The target was an RrF2 family transcriptional regulator from Exiguobacterium.

Target sequence: MRSVTYMRITVAMEYGIATILYVGQESTSSRSGKTRYVTIEEISRACGISRNHLNKVVYLLGQSGLLHTFRGRNGGMTLGKPLSAISLGEVIQLFQTEWHWSEVGSFQRRIQSLLQVPLQEAQHSSYLVLNQISFADLLKQM

Starting minibinder sequence: MEALDRLLLRILRHYARALGRVYARAIRREGDPEVRKGLRRFYRAELRSVAEAEERIRRRIRERARAAQ

This is the structural model for those sequences.
Amino acid sequence: MRSVTYMRITVAMEYGIATILYVGQESTSSRSGKTRYVTIEEISRACGISRNHLNKVVYLLGQSGLLHTFRGRNGGMTLGKPLSAISLGEVIQLFQTEWHWSEVGSFQRRIQSLLQVPLQEAQHSSYLVLNQISFADLLKQM
Amino acid sequence: MEALDRLLLRILRHYARALGRVYARAIRREGDPEVRKGLRRFYRAELRSVAEAEERIRRRIRERARAAQ
């Protein structure tokens, strides 16, 4: 089975990046050394992102293990792994949409077949750069 | 946030250059005029997607600069 993935920088992806940065910043800023749980409402207010959009973004980040989310009346979240272990490339990759060969015509399937390897090559060089940038690196530059 | 926005613009520019190279090669190697036309159409669609992301980010940088004055 073959698939084609396009590299896109979407609004949802930008919200995901902002969310990880905020949660990471608030976790490392704890003065008491206690784990601080960050809420959807808090991120929505700080980043200017609607709660509806954040719910979707946080769900995806939680499913991927980039965040740990907790249920409850004022549920919250923490990082699922250290900022130094989260690369920009893996977050961007998480939000990409795959295109699979399905019920398209033979001509369109031919075009997509020709593009699979070239698009992987084009994306690979970009991801080589993106994968070397951790969220810890990003936070230091802020 | 400005540092991240400018990084994303650099990545998008890099990706657009890579797209150009791979599509140019694919079109050069393809003898069927209809397949070449299809490749050009896909290339233009990808470039539009990149340009839309770039404009969104540039607009954000401009708005941030205005708010700082």

All structures, and all gains, losses and ties in binding, were computed rather than measured.

Round 1 tested L8F in the binder's first helix, where leucine only grazed target E14 and I92. The variant scored below its parent, the starting design. F8 lay against target I9, E14 and I17, but the helix lost contact with target A122, S125 and V129, suggesting that the larger ring displaced it.

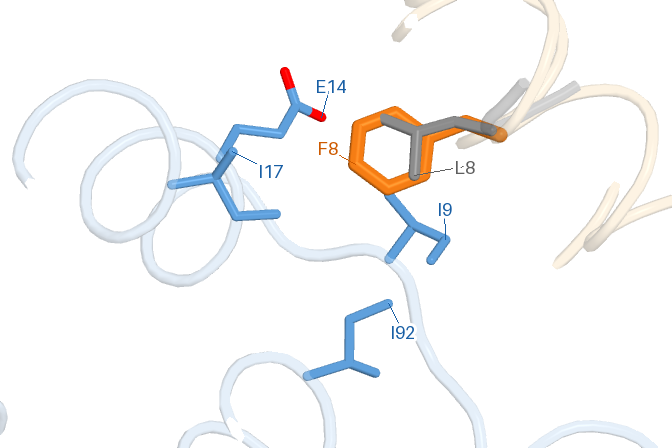
L8F is shown with target I9, E14, I17 and I92, with the old side chain gray, the new one orange and target residues blue. The close-ups each come from a single predicted structure, whose polar contacts are dashed; the text counts only contacts that most of the models share.

Round 2 made L12Y, replacing a first-helix leucine that rested on target I9. Predicted binding was greatly reduced. The complex could not be modelled reliably, so no contacts were available to explain the drop.

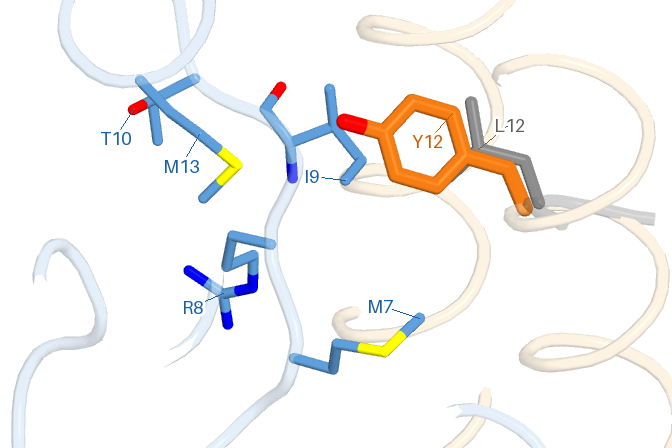
L12Y is overlaid on the parent's pose, near target M7, R8, I9, T10 and M13.

Round 3 introduced Y15E in the first helix. The tyrosine had hydrogen-bonded to the backbone of target M7 and packed against target M7, A122 and Q123. The variant ranked higher and became the parent. E15 and binder L19 now met target Y6, and binder V22 reached target L119, although contacts with target V129, I133 and L138 were lost. Removing the bulky ring may have let the helix settle differently.

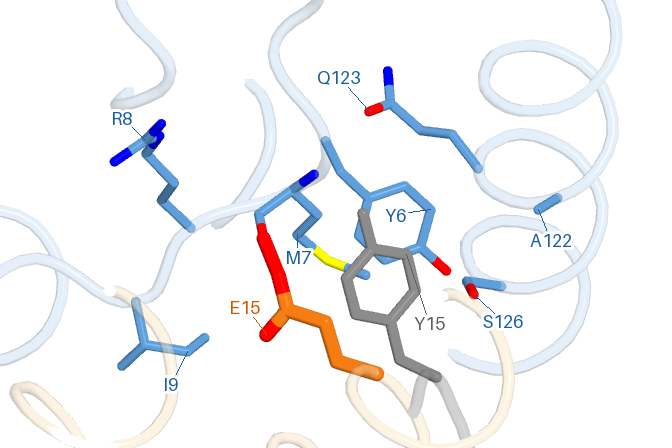
Y15E is shown with target Y6, M7, A122, Q123 and S126.

Round 4 tested E46Q in the second helix, where glutamate now only brushed target Y6, R8 and L119. Predicted binding was essentially unchanged, and the parent was kept. Q46 packed against target Y6 and W99, while binder S49 lost its hydrogen bond to target R8, so gains and losses may have cancelled.

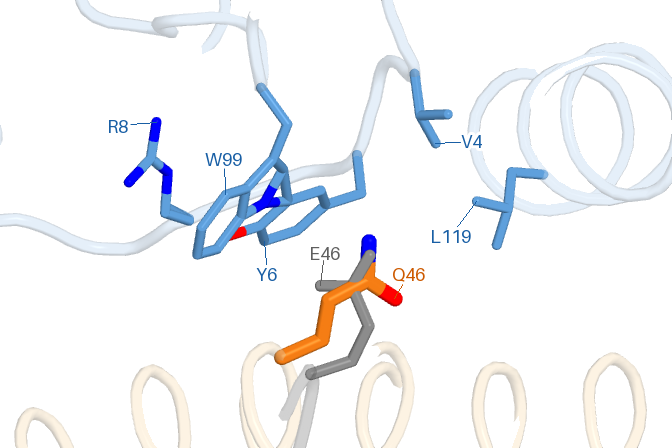
E46Q is shown with target Y6, R8, W99 and L119.

Round 5 changed both helices with V22R/L39Y. The valine had rested on target P118 and L119, and the leucine on target I111 and L115. This pair scored far below the parent. No dependable pose emerged. A charge or a large ring could plausibly disrupt this nonpolar patch, but neither change was tested alone.

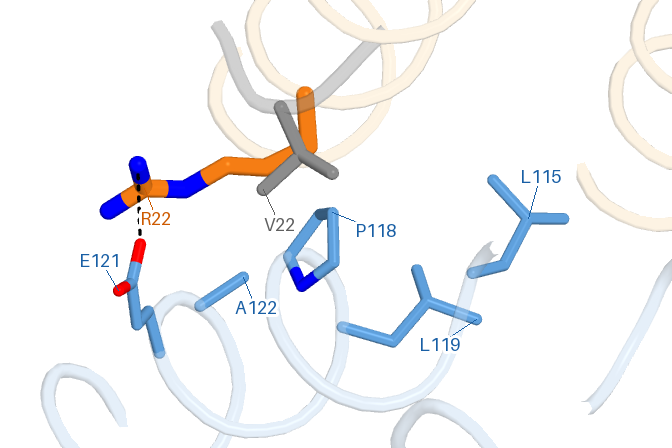
V22R is shown with target L115, P118, L119, E121 and A122.

In round 6, E46D shortened the glutamate lying loosely beside target Y6, R8 and L119. The variant ranked about level with the parent and was not adopted. D46 formed a salt bridge with target R8, whose benefit may have been offset by the cost of taking both charges from water.

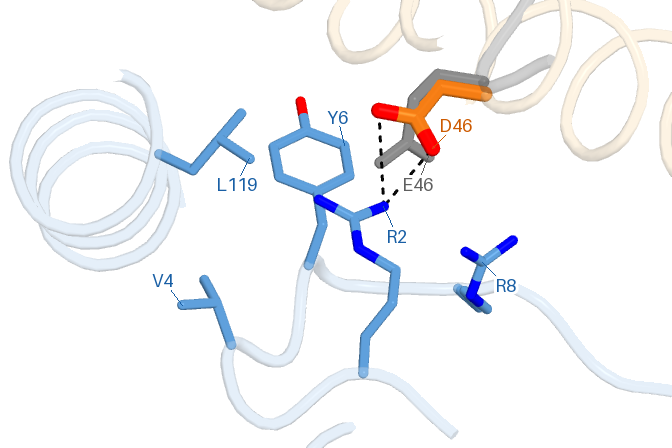
E46D is shown with target Y6, R8 and L119.

Round 7 combined L7F/E15L in the first helix. The leucine had made marginal contact with target L88 and L138, and the glutamate had leaned on target Y6. The combination underperformed in silico. F7 engaged both target leucines and L15 touched target Y6, M7 and I9, while binder I11 left target L130. The added nonpolar packing did not explain the decline, although losing a polar group at binder position 15 may have mattered.

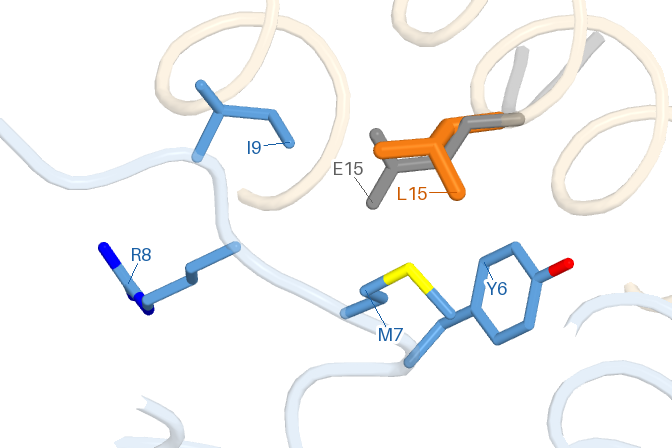
E15L is shown with target Y6, M7, R8 and I9.

Round 8 applied F42E/E46M to the second helix. The phenylalanine had packed against target Q108, I111 and L115, while the glutamate skimmed target Y6, R8 and L119. Predicted binding was improved, and both changes were carried forward. E42 contacted target W101, S102 and L115 and hydrogen-bonded to the backbone of target S102 and E103; M46 lay on target Y6. A carboxylate suits exposed backbone amides in a loop, which offered a likely reason, though the two contributions were not separated.

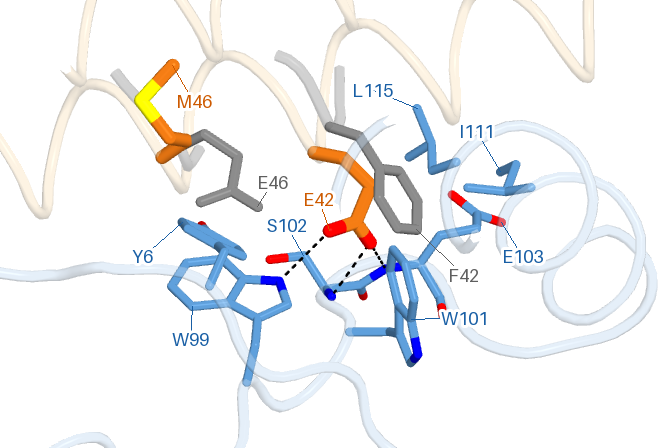
F42E/E46M is shown with target Y6, W101, S102, E103, I111 and L115.

Round 9 tested R56I in the second helix. The arginine had formed a salt bridge with target E14, hydrogen-bonded to the backbone of target I9 and touched target V11. By the model, the variant was less likely to bind. I56 scarcely reached target I9 and E14, and new packing elsewhere apparently failed to replace the polar bonds.

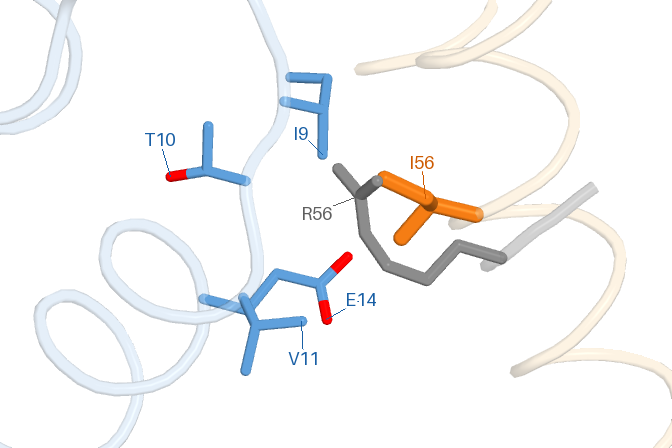
R56I is shown with target I9, T10, V11 and E14.

In round 10, E42R reversed the charge of the residue bonded to the backbone of target S102 and E103. It ranked lower than the parent. R42 packed only against target I111, probably because arginine cannot accept hydrogen bonds from the loop's amides.

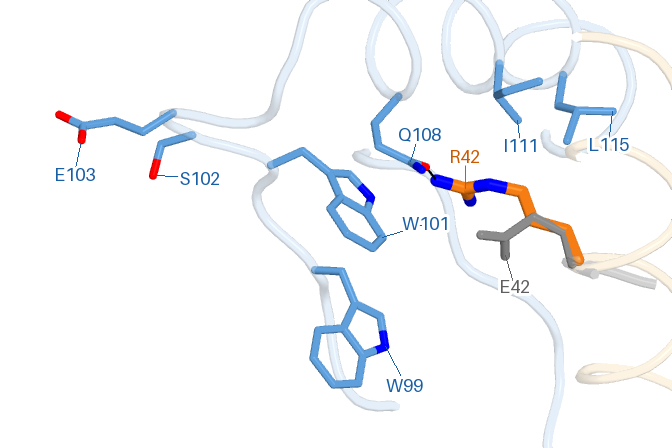
E42R is shown with target W101, S102, E103, I111 and L115.

Round 11 made R56S, again replacing the arginine that engaged target I9, V11 and E14. Predicted binding was reduced. S56 merely grazed target V11. Since neither a small polar nor a nonpolar residue could substitute, arginine's reach and charge seemed to matter.

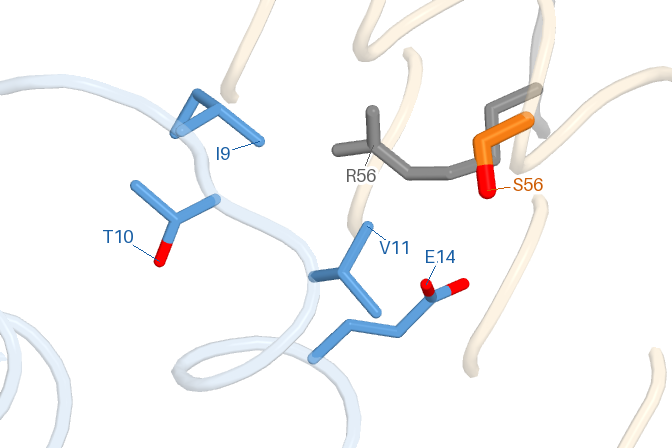
R56S is shown with target I9, T10, V11 and E14.

Round 12 introduced H14F at a first-helix histidine that had no consistent target contact in the parent. The variant outperformed that parent in silico and replaced it. F14 sat against target S126, V129 and L130, while binder I11 exchanged target L130 for target L88. The more hydrophobic ring probably suited this largely nonpolar face of the target helix.

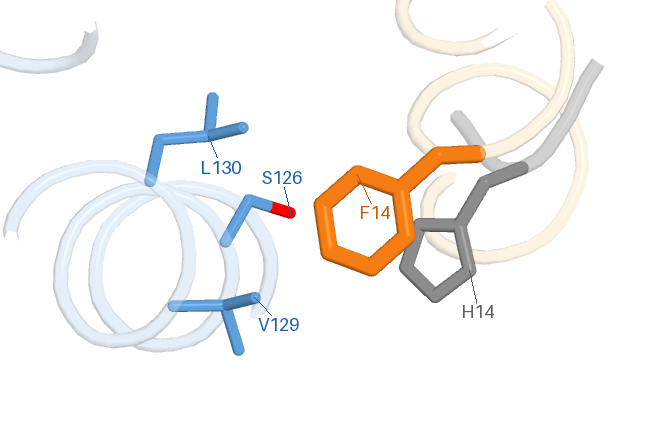
H14F is shown with target S126, V129 and L130.

Round 13 paired V35L/E42H in the second helix. The valine had touched target F107 and R110, and the glutamate had bonded to target S102 and E103. The pair scored below the parent. L35 added contacts with target I111 and L114, whereas H42 lay against target W101 and I111 without the loop hydrogen bonds. Their loss was the likelier cause, in line with E42R, but was not isolated.

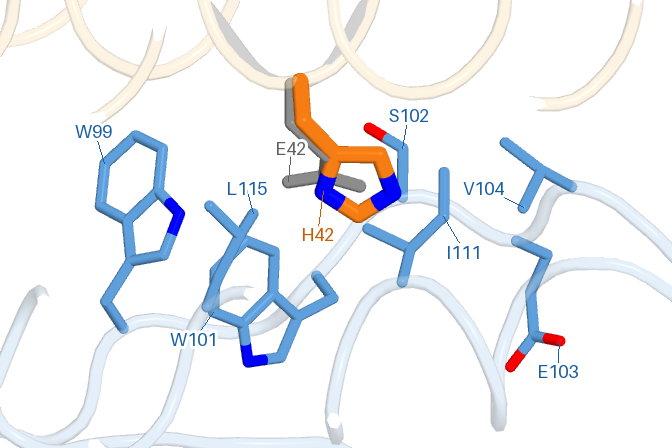
E42H is shown with target W101, S102, E103 and I111.

Round 14 tested L8F/I11L in the first helix, where the leucine contacted target E14 and the isoleucine contacted target I9, L88 and I92. The design ranked lower. F8 reached target I17, which binder L4 no longer touched, and L11 kept target I9 and I92 but lost L88. The ring may have crowded the helix, as in round 1, although either change could have contributed.

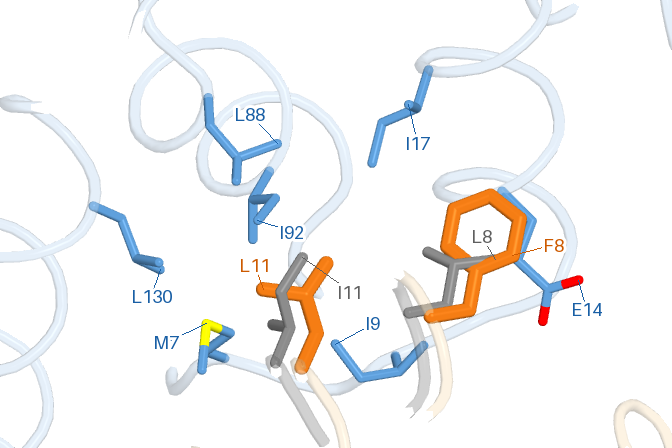
L8F/I11L is shown with target I9, E14, I17, L88 and I92.

Round 15 combined L7F/D32Q. The leucine had rested on target L138, and the aspartate, in the loop between the binder's helices, had hardly met target F107. Predicted binding stayed about the same, and the parent was retained. F7 added target L88 and Q32 remained peripheral, suggesting that the ring was tolerated and that E15L had been the costlier change in round 7.

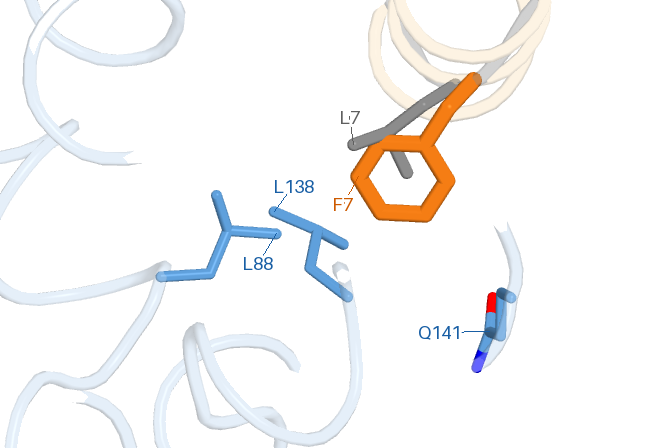
L7F is shown with target L88, L138 and Q141.

Round 16 repeated L12Y on the current parent, whose leucine still lay against target I9. The model judged the variant less likely to bind. Y12 touched target I9 and M13 and hydrogen-bonded to target E14, but binder R56 lost its bond to the target I9 backbone, and binder A45 left target W99. Tyrosine's bulk may have disturbed the seating of the second helix.

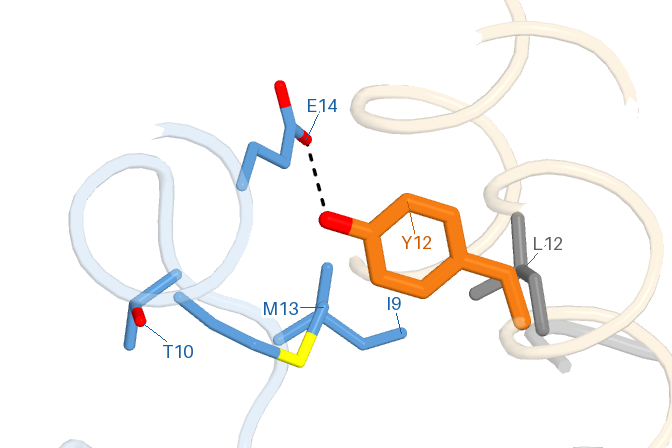
L12Y is shown with target I9, T10, M13 and E14.

Round 17 made M46Q, replacing a methionine that by then only brushed target Y6 and W99. It underperformed the parent in silico. Q46 hydrogen-bonded to target R8 and packed against target W99, while other binder residues lost contacts with target R110, L114 and L119. The local gain may have come at the expense of packing along that target helix.

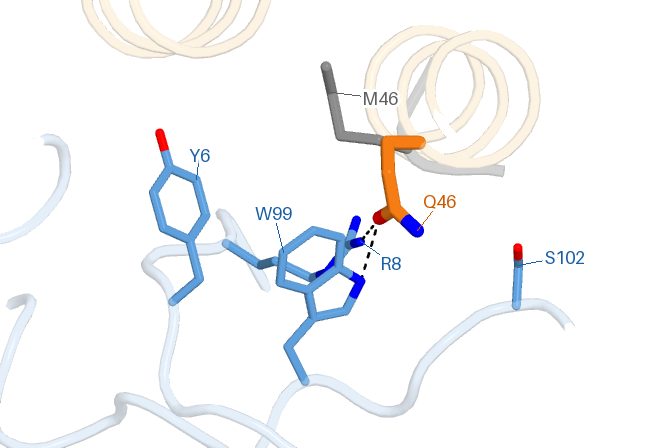
M46Q is shown with target Y6, R8, W99 and S102.

The best design came from round 12 and carried H14F/Y15E/F42E/E46M. It ranked far higher than the starting design, and its interface was predicted with confidence.

Final sequence: MEALDRLLLRILRFEARALGRVYARAIRREGDPEVRKGLRREYRAMLRSVAEAEERIRRRIRERARAAQ

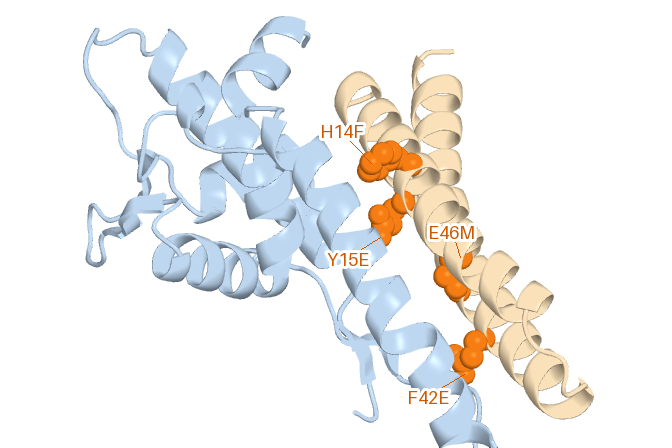
The final complex is shown with the target pale blue, the binder pale orange and the H14F/Y15E/F42E/E46M side chains as orange spheres.

Overall, the predictions favored nonpolar packing against the target's helices, held by polar bonds to its loops. On the binder's first helix, they preferred phenylalanine at position 14, against target V129 and L130, and glutamate at 15, which ended up hydrogen-bonded to target S126. Aliphatic binder residues L8, I11 and L12 covered the surface around target I9 and E14, while binder V22 and L39 covered the stretch from target I111 to L119. On the second helix, they favored glutamate at 42 for the backbone of target S102 and E103, and arginine at 56 for target E14 and the I9 backbone. Binder position 46 depended on context: glutamate, aspartate and glutamine were comparable alongside F42, but methionine ranked above glutamine in the final design.

The predictions argued against tyrosine at binder position 12, phenylalanine at 8, the V22R/L39Y pair, and giving up the polar bonds of binder E42 or R56. New contacts at a changed residue often brought no predicted benefit, so each change had to be weighed against what the rest of the interface lost.